# Fitting a nanobody to the protein component of ribonuclease P

How does a binder grip a surface where greasy side chains lie among lysines and arginines? Nonpolar groups gain from being covered, while charged groups need either water or a partner. That was the problem posed by this site on the ribonuclease P protein component from Pseudomonadota. Every structure and outcome described here was computed, and none rests on a binding measurement.

The target: MSAEDFGFPDLYRLRTPAEYKNVFSNPVKSTDRYFTVLAINSPLPHPRLGLAIAKKAIKKAVARNRIKRTVRESFRLQKQQIVNIDIVVLARGDAANADVQILRKSLERHWLKLVDRCDSCS

The starting nanobody: QVQLQESGGGLVQPGGSLRLSCAASGGTDRTALVSWVRQAPGEGREWVSSILSEFGLTFYADSVKGRFTIARDNVKNTLYLLMDSLKSDDTAVYYCAKKGDDPNGDQSQHWGQGTQVTVSS

This is the structural model for those sequences.
Amino acid sequence: MSAEDFGFPDLYRLRTPAEYKNVFSNPVKSTDRYFTVLAINSPLPHPRLGLAIAKKAIKKAVARNRIKRTVRESFRLQKQQIVNIDIVVLARGDAANADVQILRKSLERHWLKLVDRCDSCS
Amino acid sequence: QVQLQESGGGLVQPGGSLRLSCAASGGTDRTALVSWVRQAPGEGREWVSSILSEFGLTFYADSVKGRFTIARDNVKNTLYLLMDSLKSDDTAVYYCAKKGDDPNGDQSQHWGQGTQVTVSS
């Protein structure tokens, strides 16, 4: 059936400093070797994604761009399974050289943990 | 179990400064999100500031931005809140808080006992 259901329009993005800041005020958290992922319940009837892939953590621009694409792609393909949460993904140093498949599996586990933990946080 | 202890509160005049400290037991975790939250009499809790030390990220409520600074000393495992240009509206009990990361999925917010800050002419 239609792959267009996996699109990533601006509707699914955290865009303003205030939207990002809200996630950091009292989030649920999931951390592994590659990512720290924070989430709060969304005020909207769909999930939203923000990225914080800092130069301090990931020094090479090529690596940062690869990680950003991997995170966005994983979110895009899974957003129907992710409930209404606002998510910020922070990359840890080990993500810089990790294989894409490893990063993808890591992110999939994070999405599931955040959905479960956010159901219990409110 | 993590234990948090705030200190450094007191009575100051408007425009004054204080430094709050939060000592944490139970080891250092640079990935932890650690926060200051305050509660004025008769009001709910108000988030003040957060830090993610591993990522070099700090966040502030609009009401304190430009006046307060959050910092962490990972060697001493101590969180600080430097408060400048204090106003009467900053009068509150200040708590440090850390999100739980228990392997059993406990997401409880761990709180200290609080330290009183009073800004009075």

Residues are numbered sequentially along each chain, without an antibody numbering scheme. Each mutant was compared with the parent sequence, meaning the best design up to that point.

## 1. F55K

The swap F55K, in CDR2, ranked far worse than the start. The binder's Phe55 had rested against target Thr36, Leu90 and Arg92, and with lysine there was no reliable model of the complex. Trading a ring for a positive charge beside Arg92 plausibly cost packing and added repulsion.

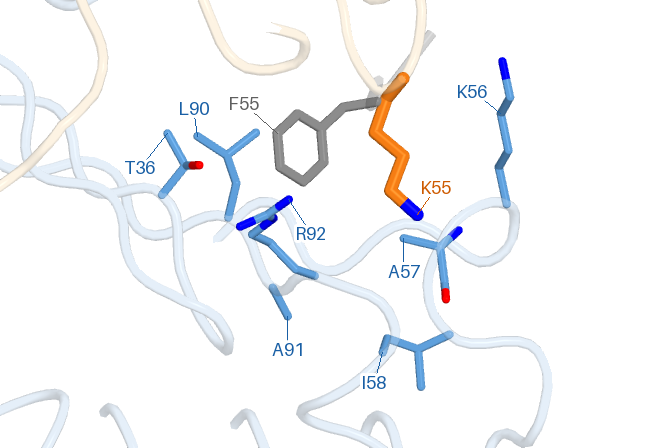
F55K laid onto the earlier pose, with the old side chain gray, the new one orange, and target residues including Thr36, Leu90 and Arg92 blue. Each close-up shows one of several predicted models, with close polar atoms joined by dashes; a bond that most other predictions lack is treated as absent in the text.

## 2. F55M

F55M was also computed to be strongly unfavorable. Methionine was nonpolar like the ring it replaced, yet the binder could not be placed with confidence. Greasiness alone was apparently not enough beside target Thr36 and Leu90, and shape or rigidity may have mattered too.

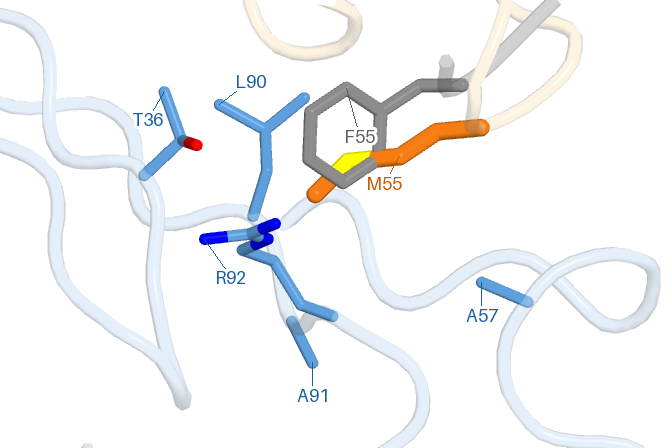
F55M beside target Thr36, Leu90, Ala91 and Arg92.

## 3. T31E+L33W

The CDR1 mutant T31E+L33W ranked far below the parent sequence. The binder's Thr31 had only grazed target Lys29, Thr31 and Arg92, while its Leu33 had leaned on target Pro27. No dependable complex emerged, and this mutant alone could not separate the effect of added charge from that of added bulk.

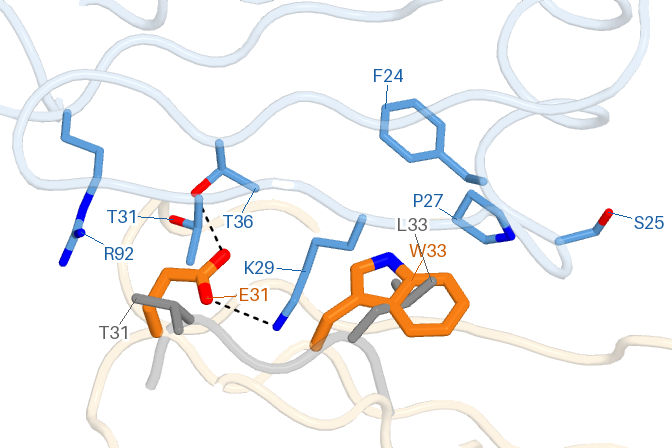
T31E+L33W with target Phe24, Pro27, Lys29, Thr31 and Arg92.

## 4. F59Y

F59Y, in CDR2, ranked better and entered the parent sequence. Phenylalanine had touched target Phe24, and tyrosine kept that contact while also reaching Lys21. A ring with a polar tip may have suited this border between aromatic and charged surface.

Elsewhere, binder Phe55 picked up target Ala91, and binder Leu57 met target Phe24. The improvement came despite losing the hydrogen bond from binder Lys99 to target Asn26 and the salt bridge from binder Asp101 to target Lys29.

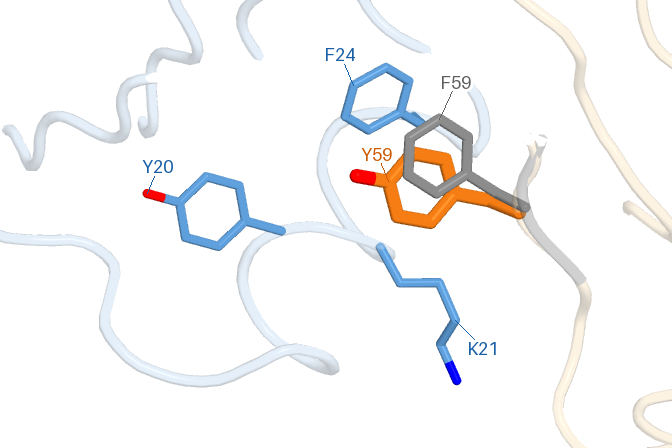
F59Y next to target Tyr20, Lys21 and Phe24.

## 5. G56K

With G56K the ranking was essentially unchanged, and the swap was not kept. This CDR2 glycine had scarcely met the target's Lys56, and the new lysine put a like charge close to it. Two flexible side chains could perhaps turn their charges toward water at little cost.

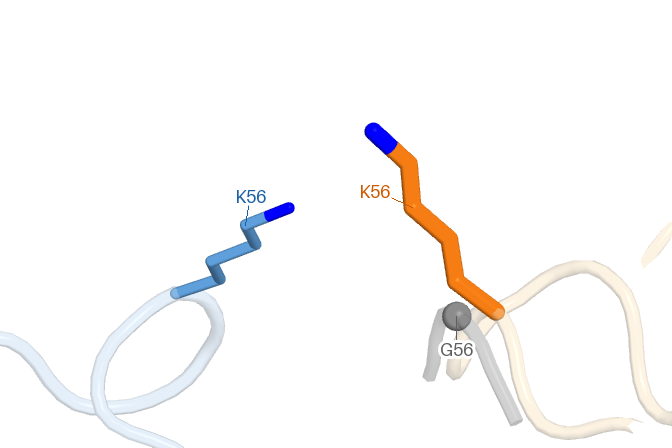
The binder's G56K swap near the target's Lys56.

## 6. K99S

In CDR3, K99S was computed to be highly unfavorable. The binder's Lys99 had lain against target Pro27 and hydrogen-bonded to its backbone, whereas the mutant gave no trustworthy arrangement. Serine was probably too short to cover that stretch of the target.

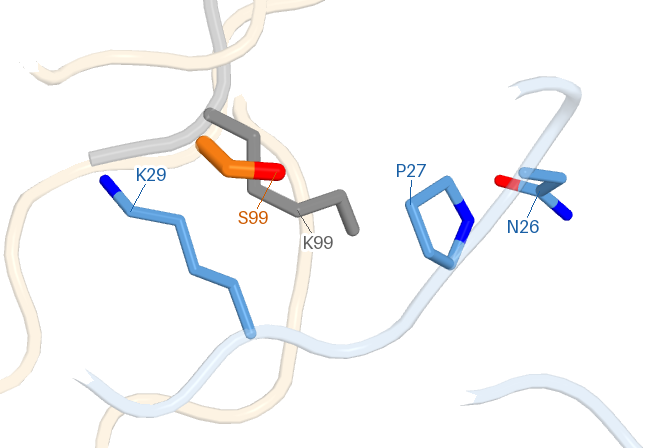
K99S with target Asn26, Pro27 and Lys29.

## 7. L52K+S53R

Together, the CDR2 swaps L52K+S53R ranked far worse. Binder Leu52 had nestled against target Phe24 and Leu90, and its neighbor Ser53 had just brushed target Lys56. The mutant's placement was uncertain. A charge on the nonpolar patch was a likely liability, as was extra positive charge facing a basic site, but neither swap was tested alone.

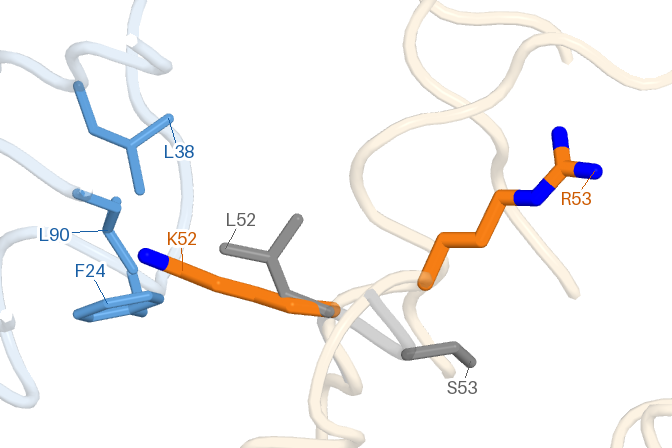
L52K+S53R laid onto the earlier pose, with target Phe24, Leu38 and Leu90.

## 8. F55W+G56E

The mutant F55W+G56E ranked about level with the parent sequence, which was retained. Tryptophan still covered target Thr36 and Leu90 and hydrogen-bonded to the backbone of Ala91, but lost the packing against Ala91 and Arg92. Binder Glu56 formed a salt bridge with target Lys56, and binder Thr31 settled against target Arg92. Gains and losses may have cancelled, or both swaps may have mattered little.

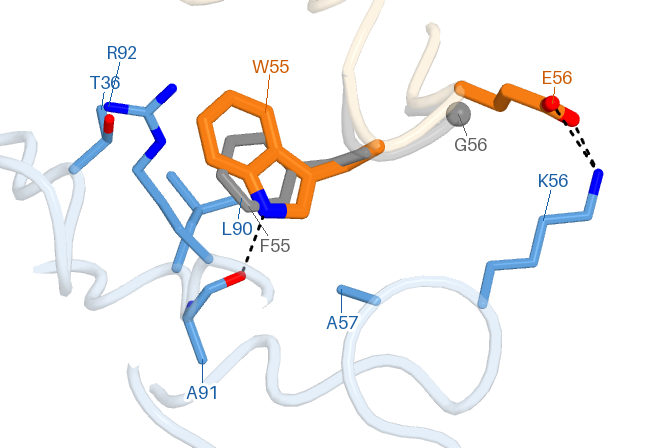
F55W+G56E among target Thr36, Lys56, Leu90, Ala91 and Arg92.

## 9. L33W

On its own, L33W ranked far worse. Where leucine had fitted against target Pro27, tryptophan left no credible docking, suggesting too little room for an indole. This swap was therefore enough to account for the result of T31E+L33W, although the effect of T31E remained unknown.

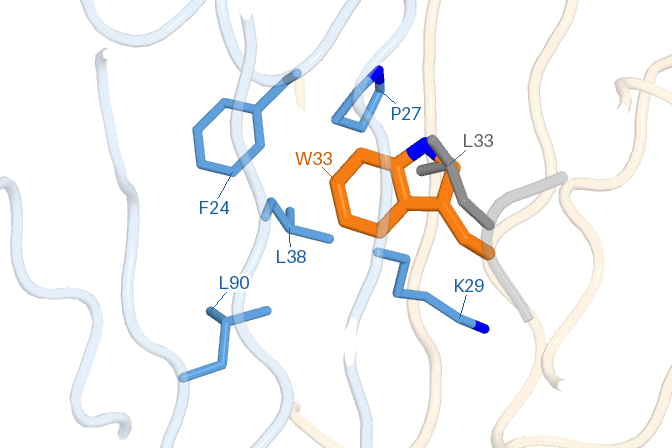
L33W amid target Phe24, Pro27, Lys29, Leu38 and Leu90.

## 10. K99R

K99R was computed to be unfavorable. Arginine kept the hydrogen bond to the backbone of target Pro27, added one to Asn26, and lay against Val28 instead of Pro27. The binder shifted, and its Asp101 regained the salt bridge with target Lys29. These contacts did not explain the decline, and they showed that a richer polar network need not rank better.

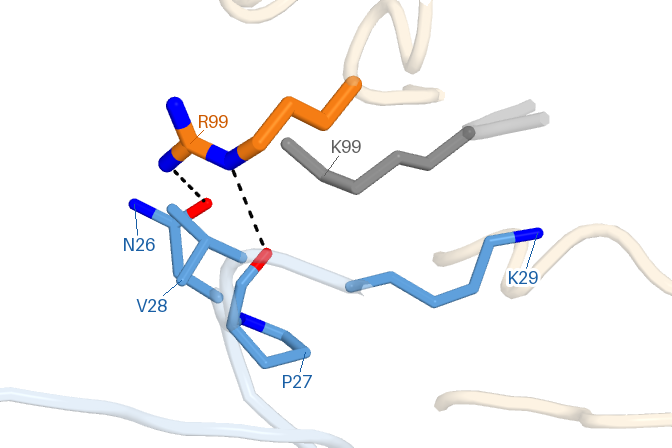
K99R along target Asn26, Pro27, Val28 and Lys29.

## 11. T31V

The CDR1 swap T31V ranked far below the parent sequence. Binder Thr31 had been making a backbone hydrogen bond to target Lys29, whereas valine only skimmed the surface. Binder Lys99 also lost its packing against target Pro27, while gaining a hydrogen bond to Asn26. Since valine and threonine are close in size, the hydroxyl may have helped to hold the loop in position.

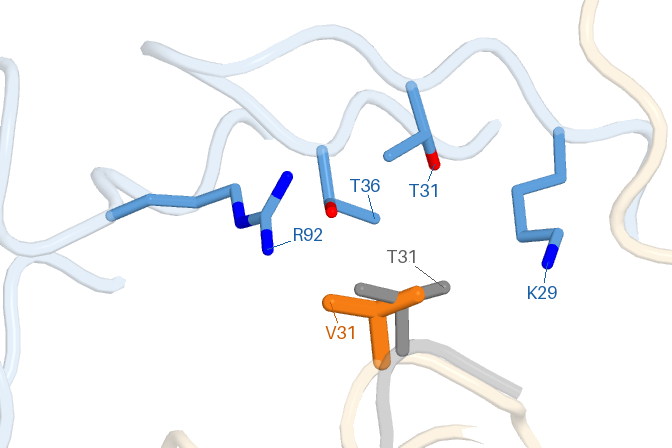
The binder's T31V swap facing target Lys29, Thr31, Thr36 and Arg92.

## 12. G100E

G100E, in CDR3, was computed to be favorable and was carried forward. Like the glycine before it, glutamate made only glancing contact with target Lys29, although binder Lys99 recovered its hydrogen bond to target Asn26. Direct contacts thus explained little. Longer-range attraction to the basic surface, or a less flexible loop, might have contributed.

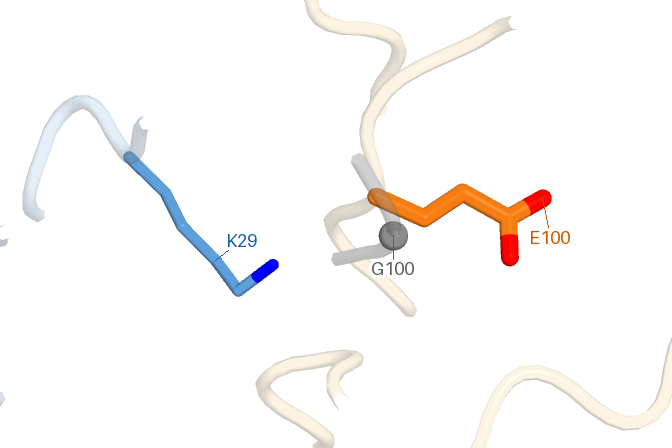
G100E near target Lys29.

## 13. Y59F

The reversal Y59F ranked worse, so tyrosine stayed. Phenylalanine held on to target Phe24 but no longer reached Lys21, and the hydrogen bond from binder Lys99 to target Asn26 disappeared. The hydroxyl had now been favored in two backgrounds, each time along with contact to Lys21.

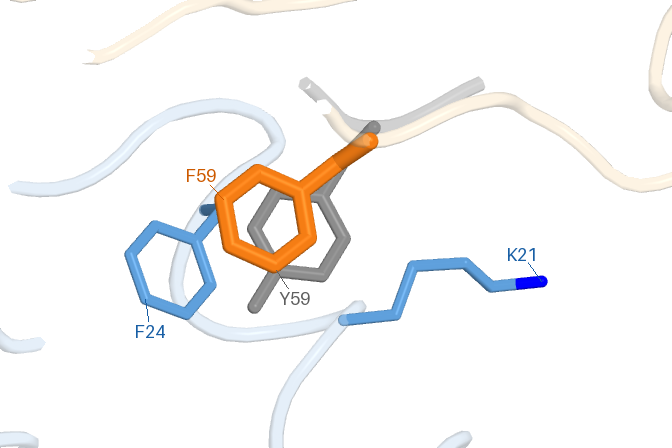
Y59F beside target Lys21 and Phe24.

## 14. L52R

The mutant L52R was computed to be strongly unfavorable. Leucine had spanned target Phe24 and Leu90, and with arginine the complex could not be modelled reliably. As with L52K+S53R, the simplest reading was that this nonpolar patch tolerated a positive charge poorly.

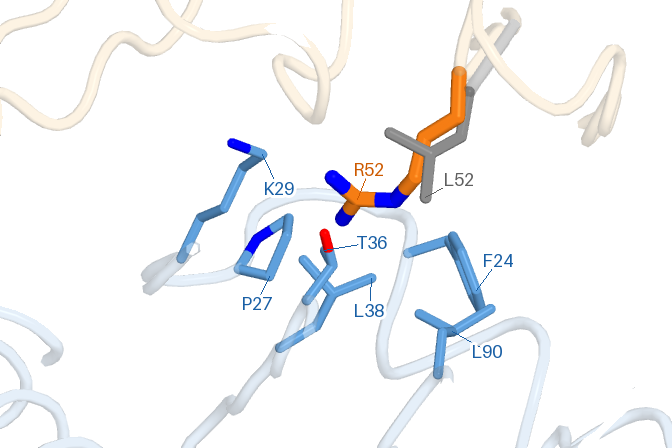
L52R laid onto the earlier pose, with target Phe24, Thr36, Leu38 and Leu90.

## 15. F55P

F55P ranked far worse than the parent sequence. The ring had covered target Thr36, Leu90, Ala91 and Arg92, but proline kept no lasting contact. Binder Glu54 also stopped leaning on Arg92, and a new salt bridge from binder Asp29 to target Lys29 did not compensate. Proline probably lacked the reach and may have distorted the CDR2 turn.

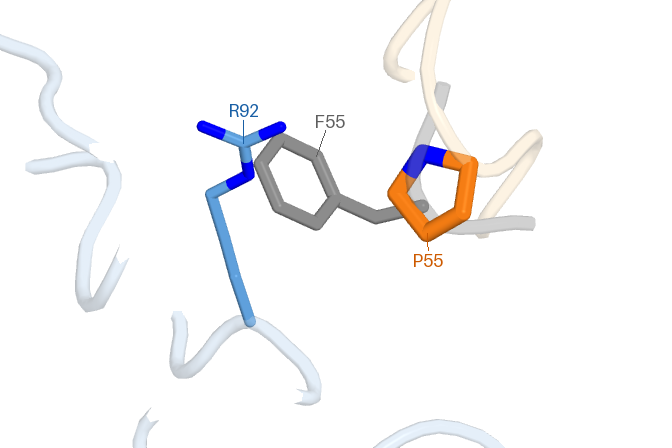
F55P near target Arg92, with the old binder laid onto the new pose.

## 16. F55I+K99L

The pair F55I+K99L ranked better, and both swaps were kept. Of the ring's former partners, binder Ile55 retained only target Arg92. Binder Leu99 gave up lysine's hydrogen bonds to target Asn26 and Pro27 and lay along Pro27, Val28 and Lys29.

The nanobody shifted as well. Its Leu33 moved from target Pro27 to Leu38, and its Asp29 and Glu46 formed salt bridges with target Lys29 and Lys21, respectively. Hydrogen bonds from binder Thr31 to target Lys29 and from binder Ser50 to target Phe24 were lost. Replacing a positive charge with nonpolar surface near Lys29 may have helped, but neither swap could be credited separately.

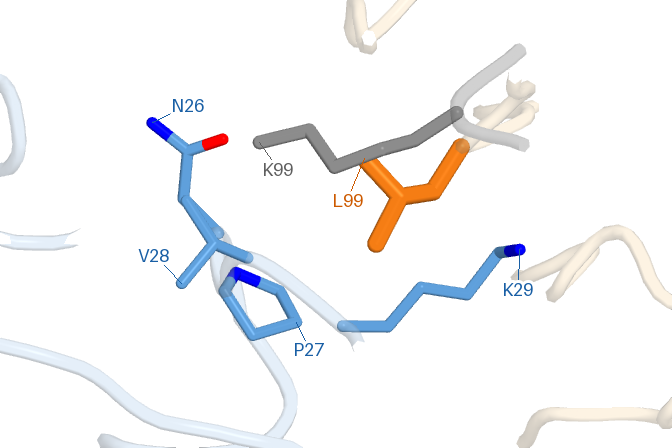
K99L along target Asn26, Pro27, Val28 and Lys29.

## What this target wants from a binder

The best design overall carried F55I+F59Y+K99L+G100E. It ranked far better than the start, and its interface was predicted with confidence.

Its sequence: QVQLQESGGGLVQPGGSLRLSCAASGGTDRTALVSWVRQAPGEGREWVSSILSEIGLTYYADSVKGRFTIARDNVKNTLYLLMDSLKSDDTAVYYCAKLEDDPNGDQSQHWGQGTQVTVSS

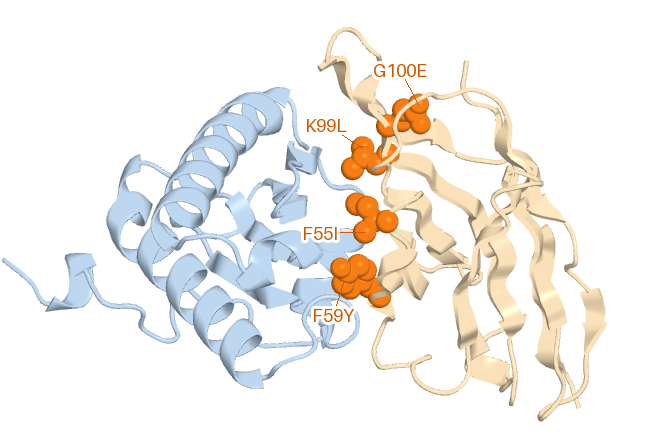
The whole final complex, with the target pale blue, the binder pale orange, and the side chains of F55I+F59Y+K99L+G100E as orange spheres.

The predictions favored a nonpolar center. In the final model, binder Leu33, Trp47, Leu52 and Tyr59 together covered target Phe24, Thr36, Leu38 and Leu90. Leucine was preferred to the alternatives tried at binder positions 33 and 52, tyrosine to phenylalanine at 59, and threonine to valine at 31. Position 55, facing target Arg92, did well with phenylalanine, or with isoleucine when accompanied by Leu99, which lined the target from Pro27 to Lys29.

Around that center, the favored design answered basic residues with acidic ones: binder Glu46 met target Lys21, Asp29 met Lys29, and Asp101 met Lys29 and Arg117. Glutamate was also favored at binder position 100, even without a salt bridge.

The predictions argued against positive charge at binder positions 52 and 55, methionine or proline at 55, tryptophan at 33, and serine or arginine at 99. An extra hydrogen bond or salt bridge was no guarantee of a better rank, and such contacts seemed most useful when the nonpolar center also fitted.